User: The target is the bacterial 3-hydroxyacyl-[acyl-carrier-protein] dehydratase FabZ.

Target sequence: MNVTEIMQYLPHRYPFLLIDRVLDIDLEGQKITAMKNVTFNEPFFQGHFPGHPIMPGVMIVEAMAQVGGVLGLKLLQHEGHSTDNCLIYFMTVDKTKFRVPVVPGDTLTFKIHMTRRKGAICQLEAQAFVDDEMVCESQLKAMIKVNGDA

Starting minibinder: MSEEQKRIVDEGSKMQTFAGIIYVAFEAKKKGFSAEEAREMMLEATKDKPIEDETREFFINFLLFYFYGVKYN

Predicted structure:
Amino acid sequence: MNVTEIMQYLPHRYPFLLIDRVLDIDLEGQKITAMKNVTFNEPFFQGHFPGHPIMPGVMIVEAMAQVGGVLGLKLLQHEGHSTDNCLIYFMTVDKTKFRVPVVPGDTLTFKIHMTRRKGAICQLEAQAFVDDEMVCESQLKAMIKVNGDA
Amino acid sequence: MSEEQKRIVDEGSKMQTFAGIIYVAFEAKKKGFSAEEAREMMLEATKDKPIEDETREFFINFLLFYFYGVKYN
Repeated sequence: MNVTEIMQYLPHRYPFLLIDRVLDIDLEGQKITAMKNVTFNEPFFQGHFPGHPIMPGVMIVEAMAQVGGVLGLKLLQHEGHSTDNCLIYFMTVDKTKFRVPVVPGDTLTFKIHMTRRKGAICQLEAQAFVDDEMVCESQLKAMIKVNGDA
Repeated sequence: MSEEQKRIVDEGSKMQTFAGIIYVAFEAKKKGFSAEEAREMMLEATKDKPIEDETREFFINFLLFYFYGVKYN
């Protein structure tokens, strides 16, 4: 799934669409793998930090949330819902660890697992890797609203 | 809050995931608003979202430190 296909699921656009590719979706396992190349031209490197560019941890968390959003929408589509009618809101970010700084030239691999789903609420385990080393992990809770009437 | 601040807040309030609070922080810094104005804008843009208070403060404090060098709480 390339960025043009991702834009059919997510409303995010430049510079806030943070996923370059979806690499694999396991609907039965409720897992997704995606990636982002980190380049020096990204807007979050402006002024941060002179001579020492580091991707902000909240941008990594937002990217993981977007990957989780694609998984959630793909699961709803598989269940027969139109994705045009779905909205995804995140409620919590818990147990977040930033283990290794992410720098220009890195490729982030995101692995998201929906571990629990009850009604409109789902829990996600989120991990980000550079060269098979975990650089970030978090637990996310999201509300997925199937559009139509409130 | 000025008309420009309201426009930025309104646009951010429409975004999904955590993108809206991040967008507001980016625009506030770009347009030269103060850290205190940016904090108010991020609070307003997320007031009606199901984001819990502790998570909202996590993003606000990180973004204020990142863009302004300011620590809160």

Model: All structures and binding effects here, however plausible, are computed rather than measured.

User: True or false: replacing binder residues with E52M and T55N would favor binding.

Model: False; predicted binding is far weaker. Originally, E52 pairs backbones with target M91, while T55 hydrogen-bonds to target V93's backbone. The variant cannot be placed reliably, leaving the cause unclear.

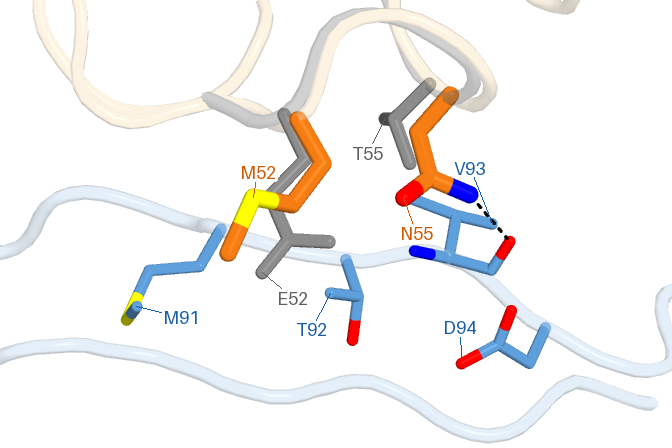
T55N and E52M near target M91, T92 and V93, with old side chains gray, new ones orange and target residues blue. Here and below, any dashes link polar atoms that lie close in one sampled model; the text follows the consensus of the predictions, so the two can differ.

User: Would Q16F, Y23R, E52D and F62H together be a gain or a loss?

Model: Neither, by prediction. The phenylalanine at binder position 16 adds contact with target L10 but loses glutamine's hydrogen bond to target I88. R23 and D52 keep their predecessors' partners, while H62 retains only target V58. Opposing effects may cancel.

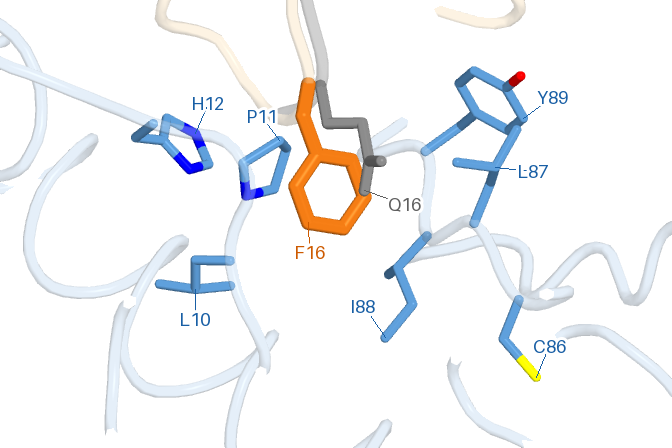
Q16F near target L10, P11, H12, L87 and I88.

User: What consequence do I22V, Y23M, E52K and Y66W have?

Model: Predicted binding becomes much weaker. In the starting design, still our reference, I22 lies against target F16, M59 and E62, and Y66 hydrogen-bonds to target F44's backbone. No dependable arrangement emerges for the variant, so no single replacement can be blamed.

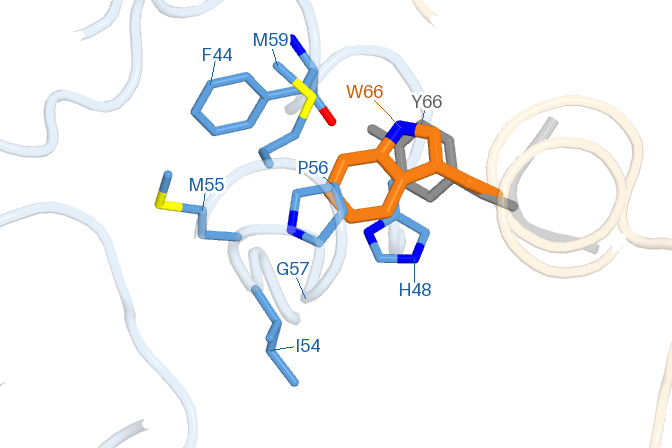
Y66W, overlaid on the earlier design's pose, near target F44, H48 and P56.

User: True or false: F62H alone would favor binding.

Model: True, by prediction, and this becomes the reference. Phenylalanine touches target P56, G57, V58 and F98; the smaller, more polar histidine touches only V58. Those contacts do not explain the improvement.

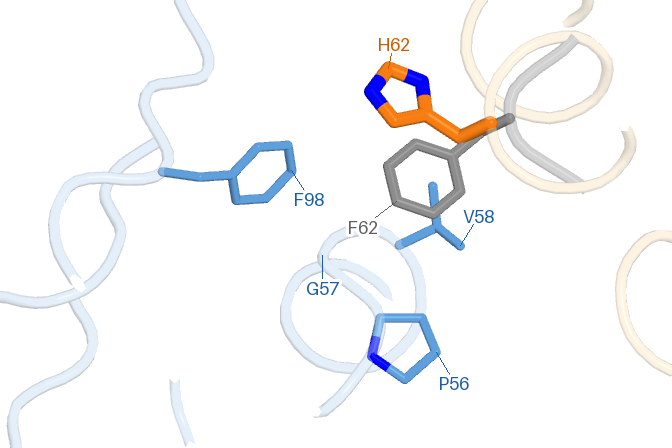
F62H near target P56, G57, V58 and F98.

User: Would Y23K, F26I, F59M and F65E be a gain or a loss?

Model: A predicted gain, and all carry forward. K23 still meets target F16, I26 leaves target P43 and F44, M59 keeps target V58 but not V93, and E65 gives up target F49. Meanwhile, binder Q16 and T17 gain hydrogen bonds to target I88's backbone. A better-seated loop may be the reason, though no replacement is isolated.

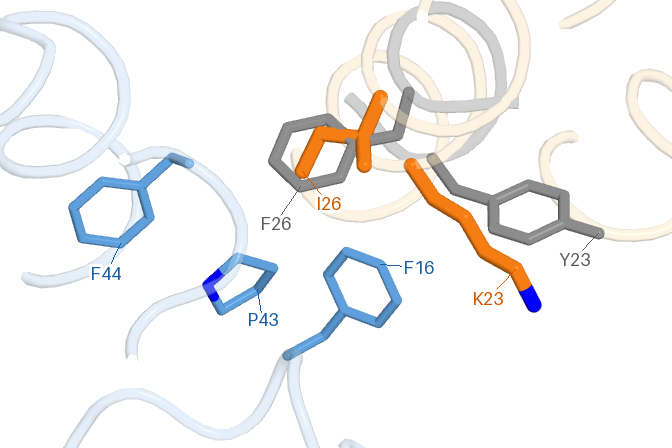
F26I and Y23K near target F16, P43 and F44.

User: What does A19S do to binding?

Model: Essentially nothing in the prediction, so the reference stays. Alanine grazes target H12, F16 and E62; serine rests against F16, apparently adding little.

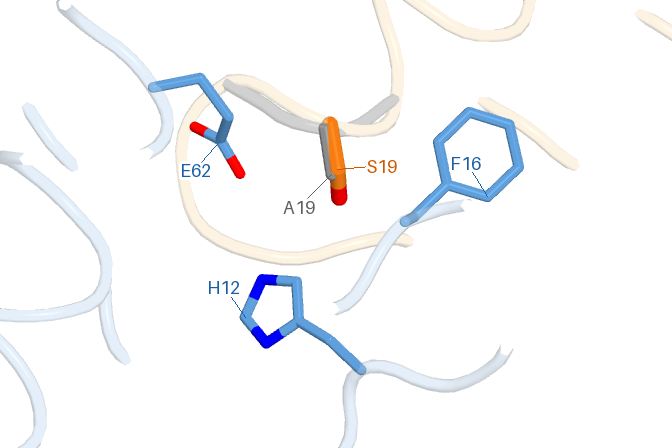
A19S near target H12, F16 and E62.

User: True or false: D10E would favor binding.

Model: False; predicted binding is about the same, and the reference stays. Neither acidic side chain makes lasting contact with the target from the binder's first helix.

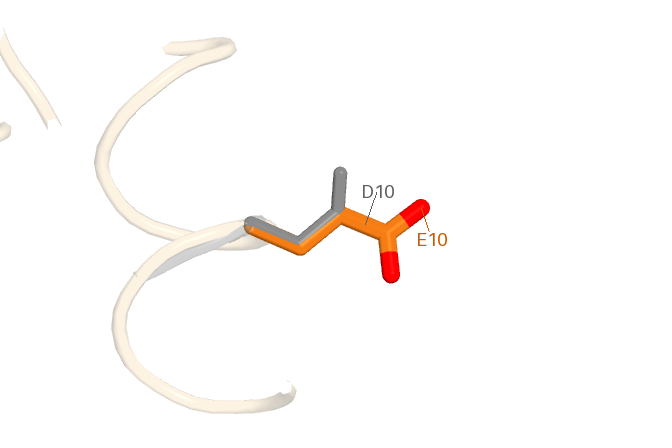
D10E, with no target residue close enough to draw.

User: Would D10E, I26F, H62F and E65Y be a gain or a loss?

Model: A large predicted loss. F62 regains target G57 and F98, Y65 brushes target F49, and E10 and F26 make no lasting contact. However, binder F58 loses target T96 and F98, and binder Y66 loses its hydrogen bond to target I54. The added rings may displace more useful neighbors.

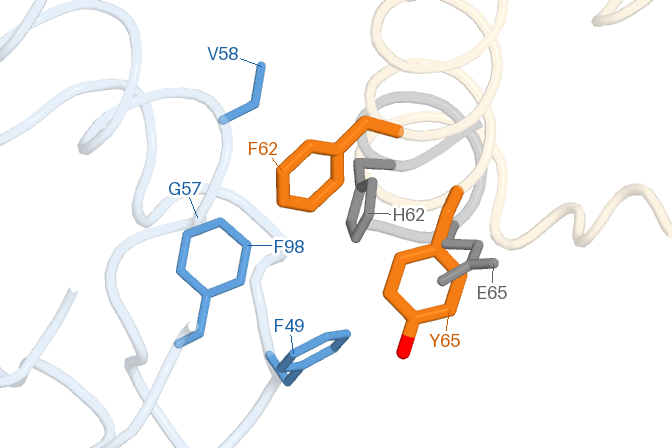
H62F and E65Y near target F49, G57, V58 and F98.

User: What consequence does H62L have?

Model: Predicted binding barely changes, so histidine stays. Leucine keeps target V58 and reaches target F98, while binder F58 loses F98 and gains target V93. Hydrophobic contact seems mostly redistributed.

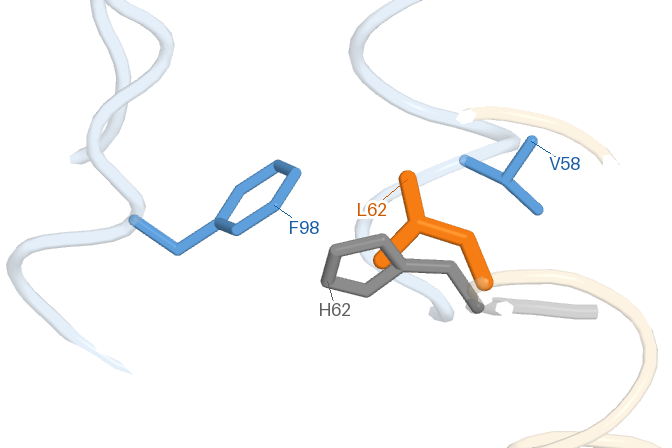
H62L near target V58 and F98.

User: True or false: Y66K with F67W would favor binding.

Model: False; it is predicted to disfavor binding strongly. Y66 hydrogen-bonds to the backbones of target F44 and I54 and nestles against F44, H48 and P56; lysine keeps only P56. At binder position 67, tryptophan gains a hydrogen bond to target H48 but loses F44. Losing the tyrosine plausibly matters, though this pair cannot prove it.

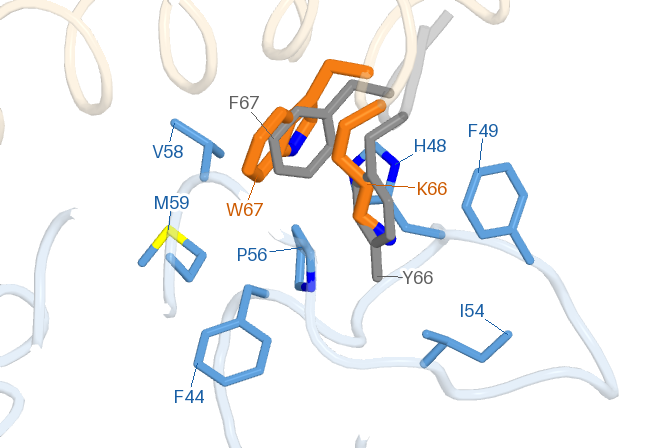
Y66K and F67W near target F44, H48, I54 and P56.

User: Would Q16E be a gain or a loss?

Model: A large predicted loss. Glutamine lies along target P11, L87 and I88, hydrogen-bonding to I88's backbone; glutamate touches only target H12. Binder T17 also loses its hydrogen bonds to target H12 and E62. Since uncharged phenylalanine is tolerated here alongside other replacements, the negative charge may be the problem, beyond the missing hydrogen-bond donor.

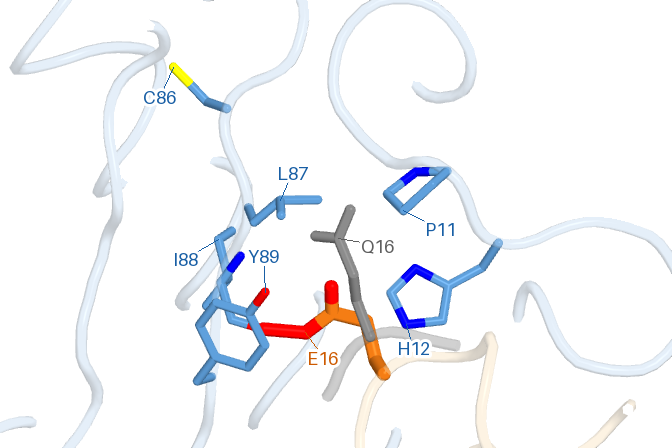
Q16E near target P11, H12, L87 and I88.

User: What consequence do A19S and L43K have together?

Model: Predicted binding becomes stronger, making this the reference. S19 again settles against target F16, and binder F58 picks up target V93. Binder position 43 has no lasting target contact before or after. Because A19S alone is neutral, L43K or the combination seems responsible, perhaps through an indirect effect on the binder's fold.

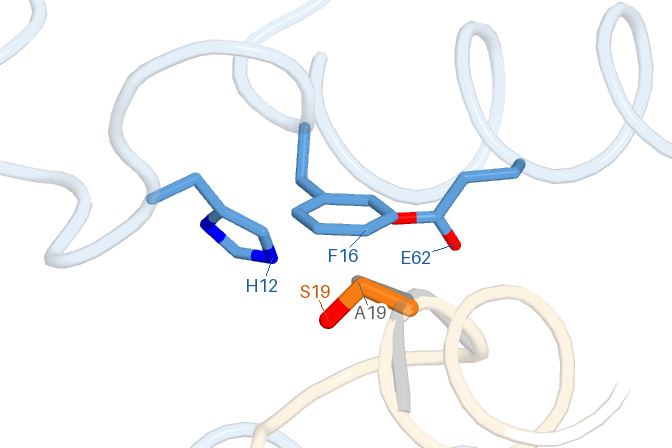
A19S near target H12, F16 and E62.

User: True or false: L63A would favor binding.

Model: False; predicted binding weakens. Leucine sits against target V58, which alanine scarcely reaches. The shorter side chain probably leaves this hydrophobic spot poorly covered.

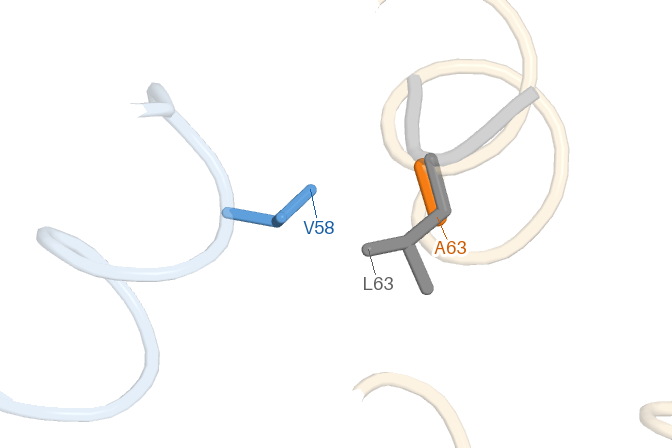
L63A near target V58.

User: Would Y66Q be a gain or a loss?

Model: A large predicted loss. Glutamine touches target H48, P56 and V58, but loses tyrosine's contacts with F44 and F49 and its hydrogen bonds to F44, I54 and H48. This site seems to suit a rigid ring that both fills space and presents a hydroxyl to the target backbone.

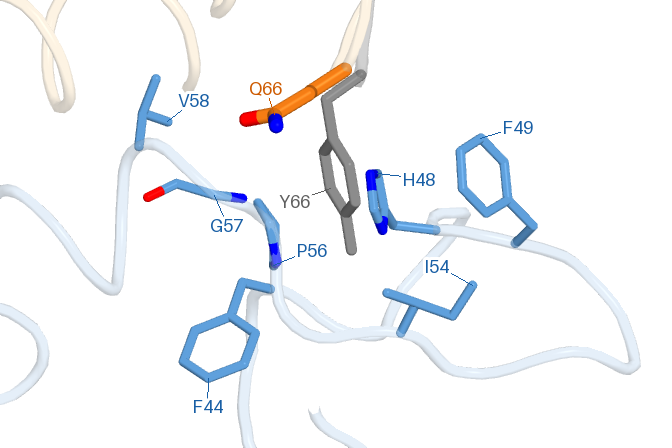
Y66Q near target F44, H48, F49, I54 and P56.

User: What consequence do Q16I and T17N have?

Model: Predicted binding becomes much weaker. Isoleucine keeps target P11 but loses L87 and the hydrogen bond to I88. Asparagine bonds to the backbones of target I88 and F90, giving up threonine's bonds to H12 and E62. Either change could unseat the loop.

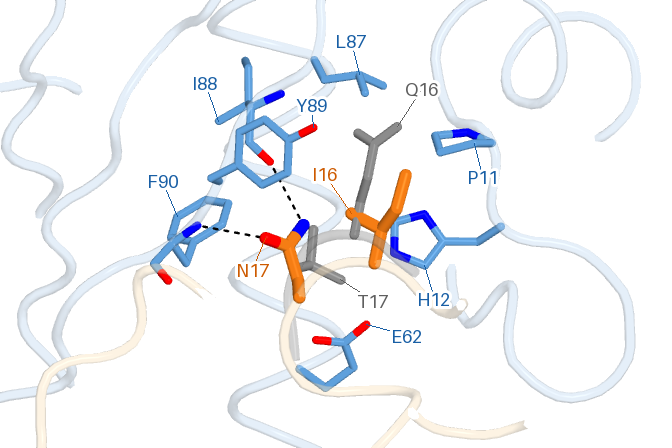
T17N and Q16I near target P11, H12, E62, I88 and F90.

User: True or false: T17H with H62V would favor binding.

Model: False; predicted binding is far weaker. Binder H17 touches target H12, Q66 and F90 without any of threonine's hydrogen bonds, and binder Q16 loses its bond to target I88. V62 keeps target V58 and adds F98, much like the tolerated leucine, so T17H is the likelier cause.

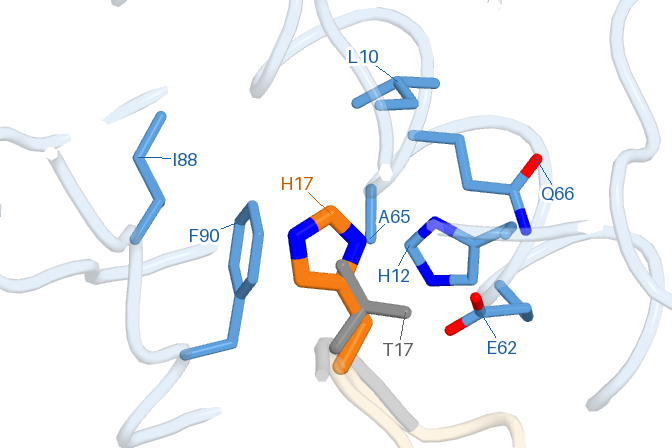
T17H near target H12, E62, Q66, I88 and F90.

User: Would F18H, F58K, H62Y and Y66K be a gain or a loss?

Model: A large predicted loss. In the reference, F18 sits among target V61, E62, A65, F90 and V93, and F58 covers target V93, T96 and F98. The variant has no trustworthy placement. Polar groups probably suit these largely hydrophobic sites poorly, but Y66 is lost too, so the effects cannot be separated.

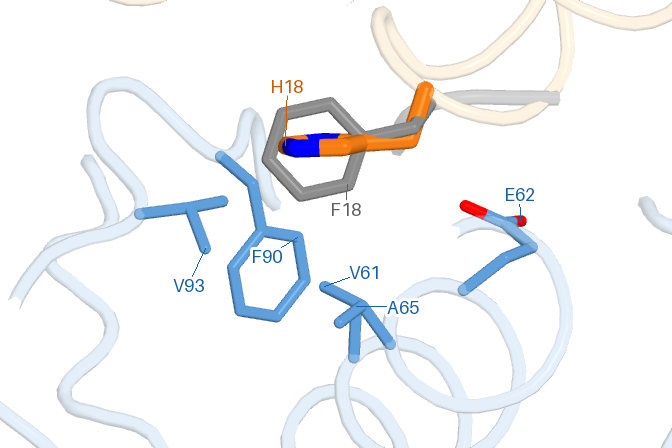
F18H near target V61, E62, A65, F90 and V93.

User: Which design is best overall?

Model: It combines Y23K, F26I, F59M, F62H, F65E, A19S and L43K. Its predicted binding is far better than the start's, with a confidently modelled interface.

Final sequence: MSEEQKRIVDEGSKMQTFSGIIKVAIEAKKKGFSAEEAREMMKEATKDKPIEDETREFMINHLLEYFYGVKYN

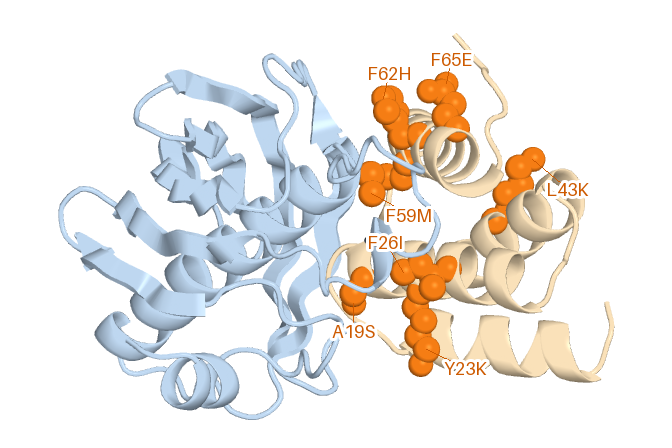
The final complex, with the target pale blue, the binder pale orange and side chains that differ from the start as orange spheres.

User: What does this target want from a binder?

Model: The predictions favor an uncharged residue such as glutamine at binder position 16, beside target P11 and I88, and a small hydroxyl-bearing threonine at 17, bonding to target H12 and E62. They also favor tyrosine at binder position 66, against target F44, H48 and P56, and leucine at 63, covering target V58.

Binder F18 and F58 supply hydrophobic rings near target F90, V93 and F98, while binder E52 and T55 hydrogen-bond along the target's M91–V93 strand. These look worth keeping, although none is tested alone. At binder position 62, histidine or leucine is favored over phenylalanine.

The predictions disfavor glutamate at binder position 16, flexible polar side chains at 66 and alanine at 63, and probably larger residues at 17. Extra aromatic bulk around the interface brings no reliable predicted benefit.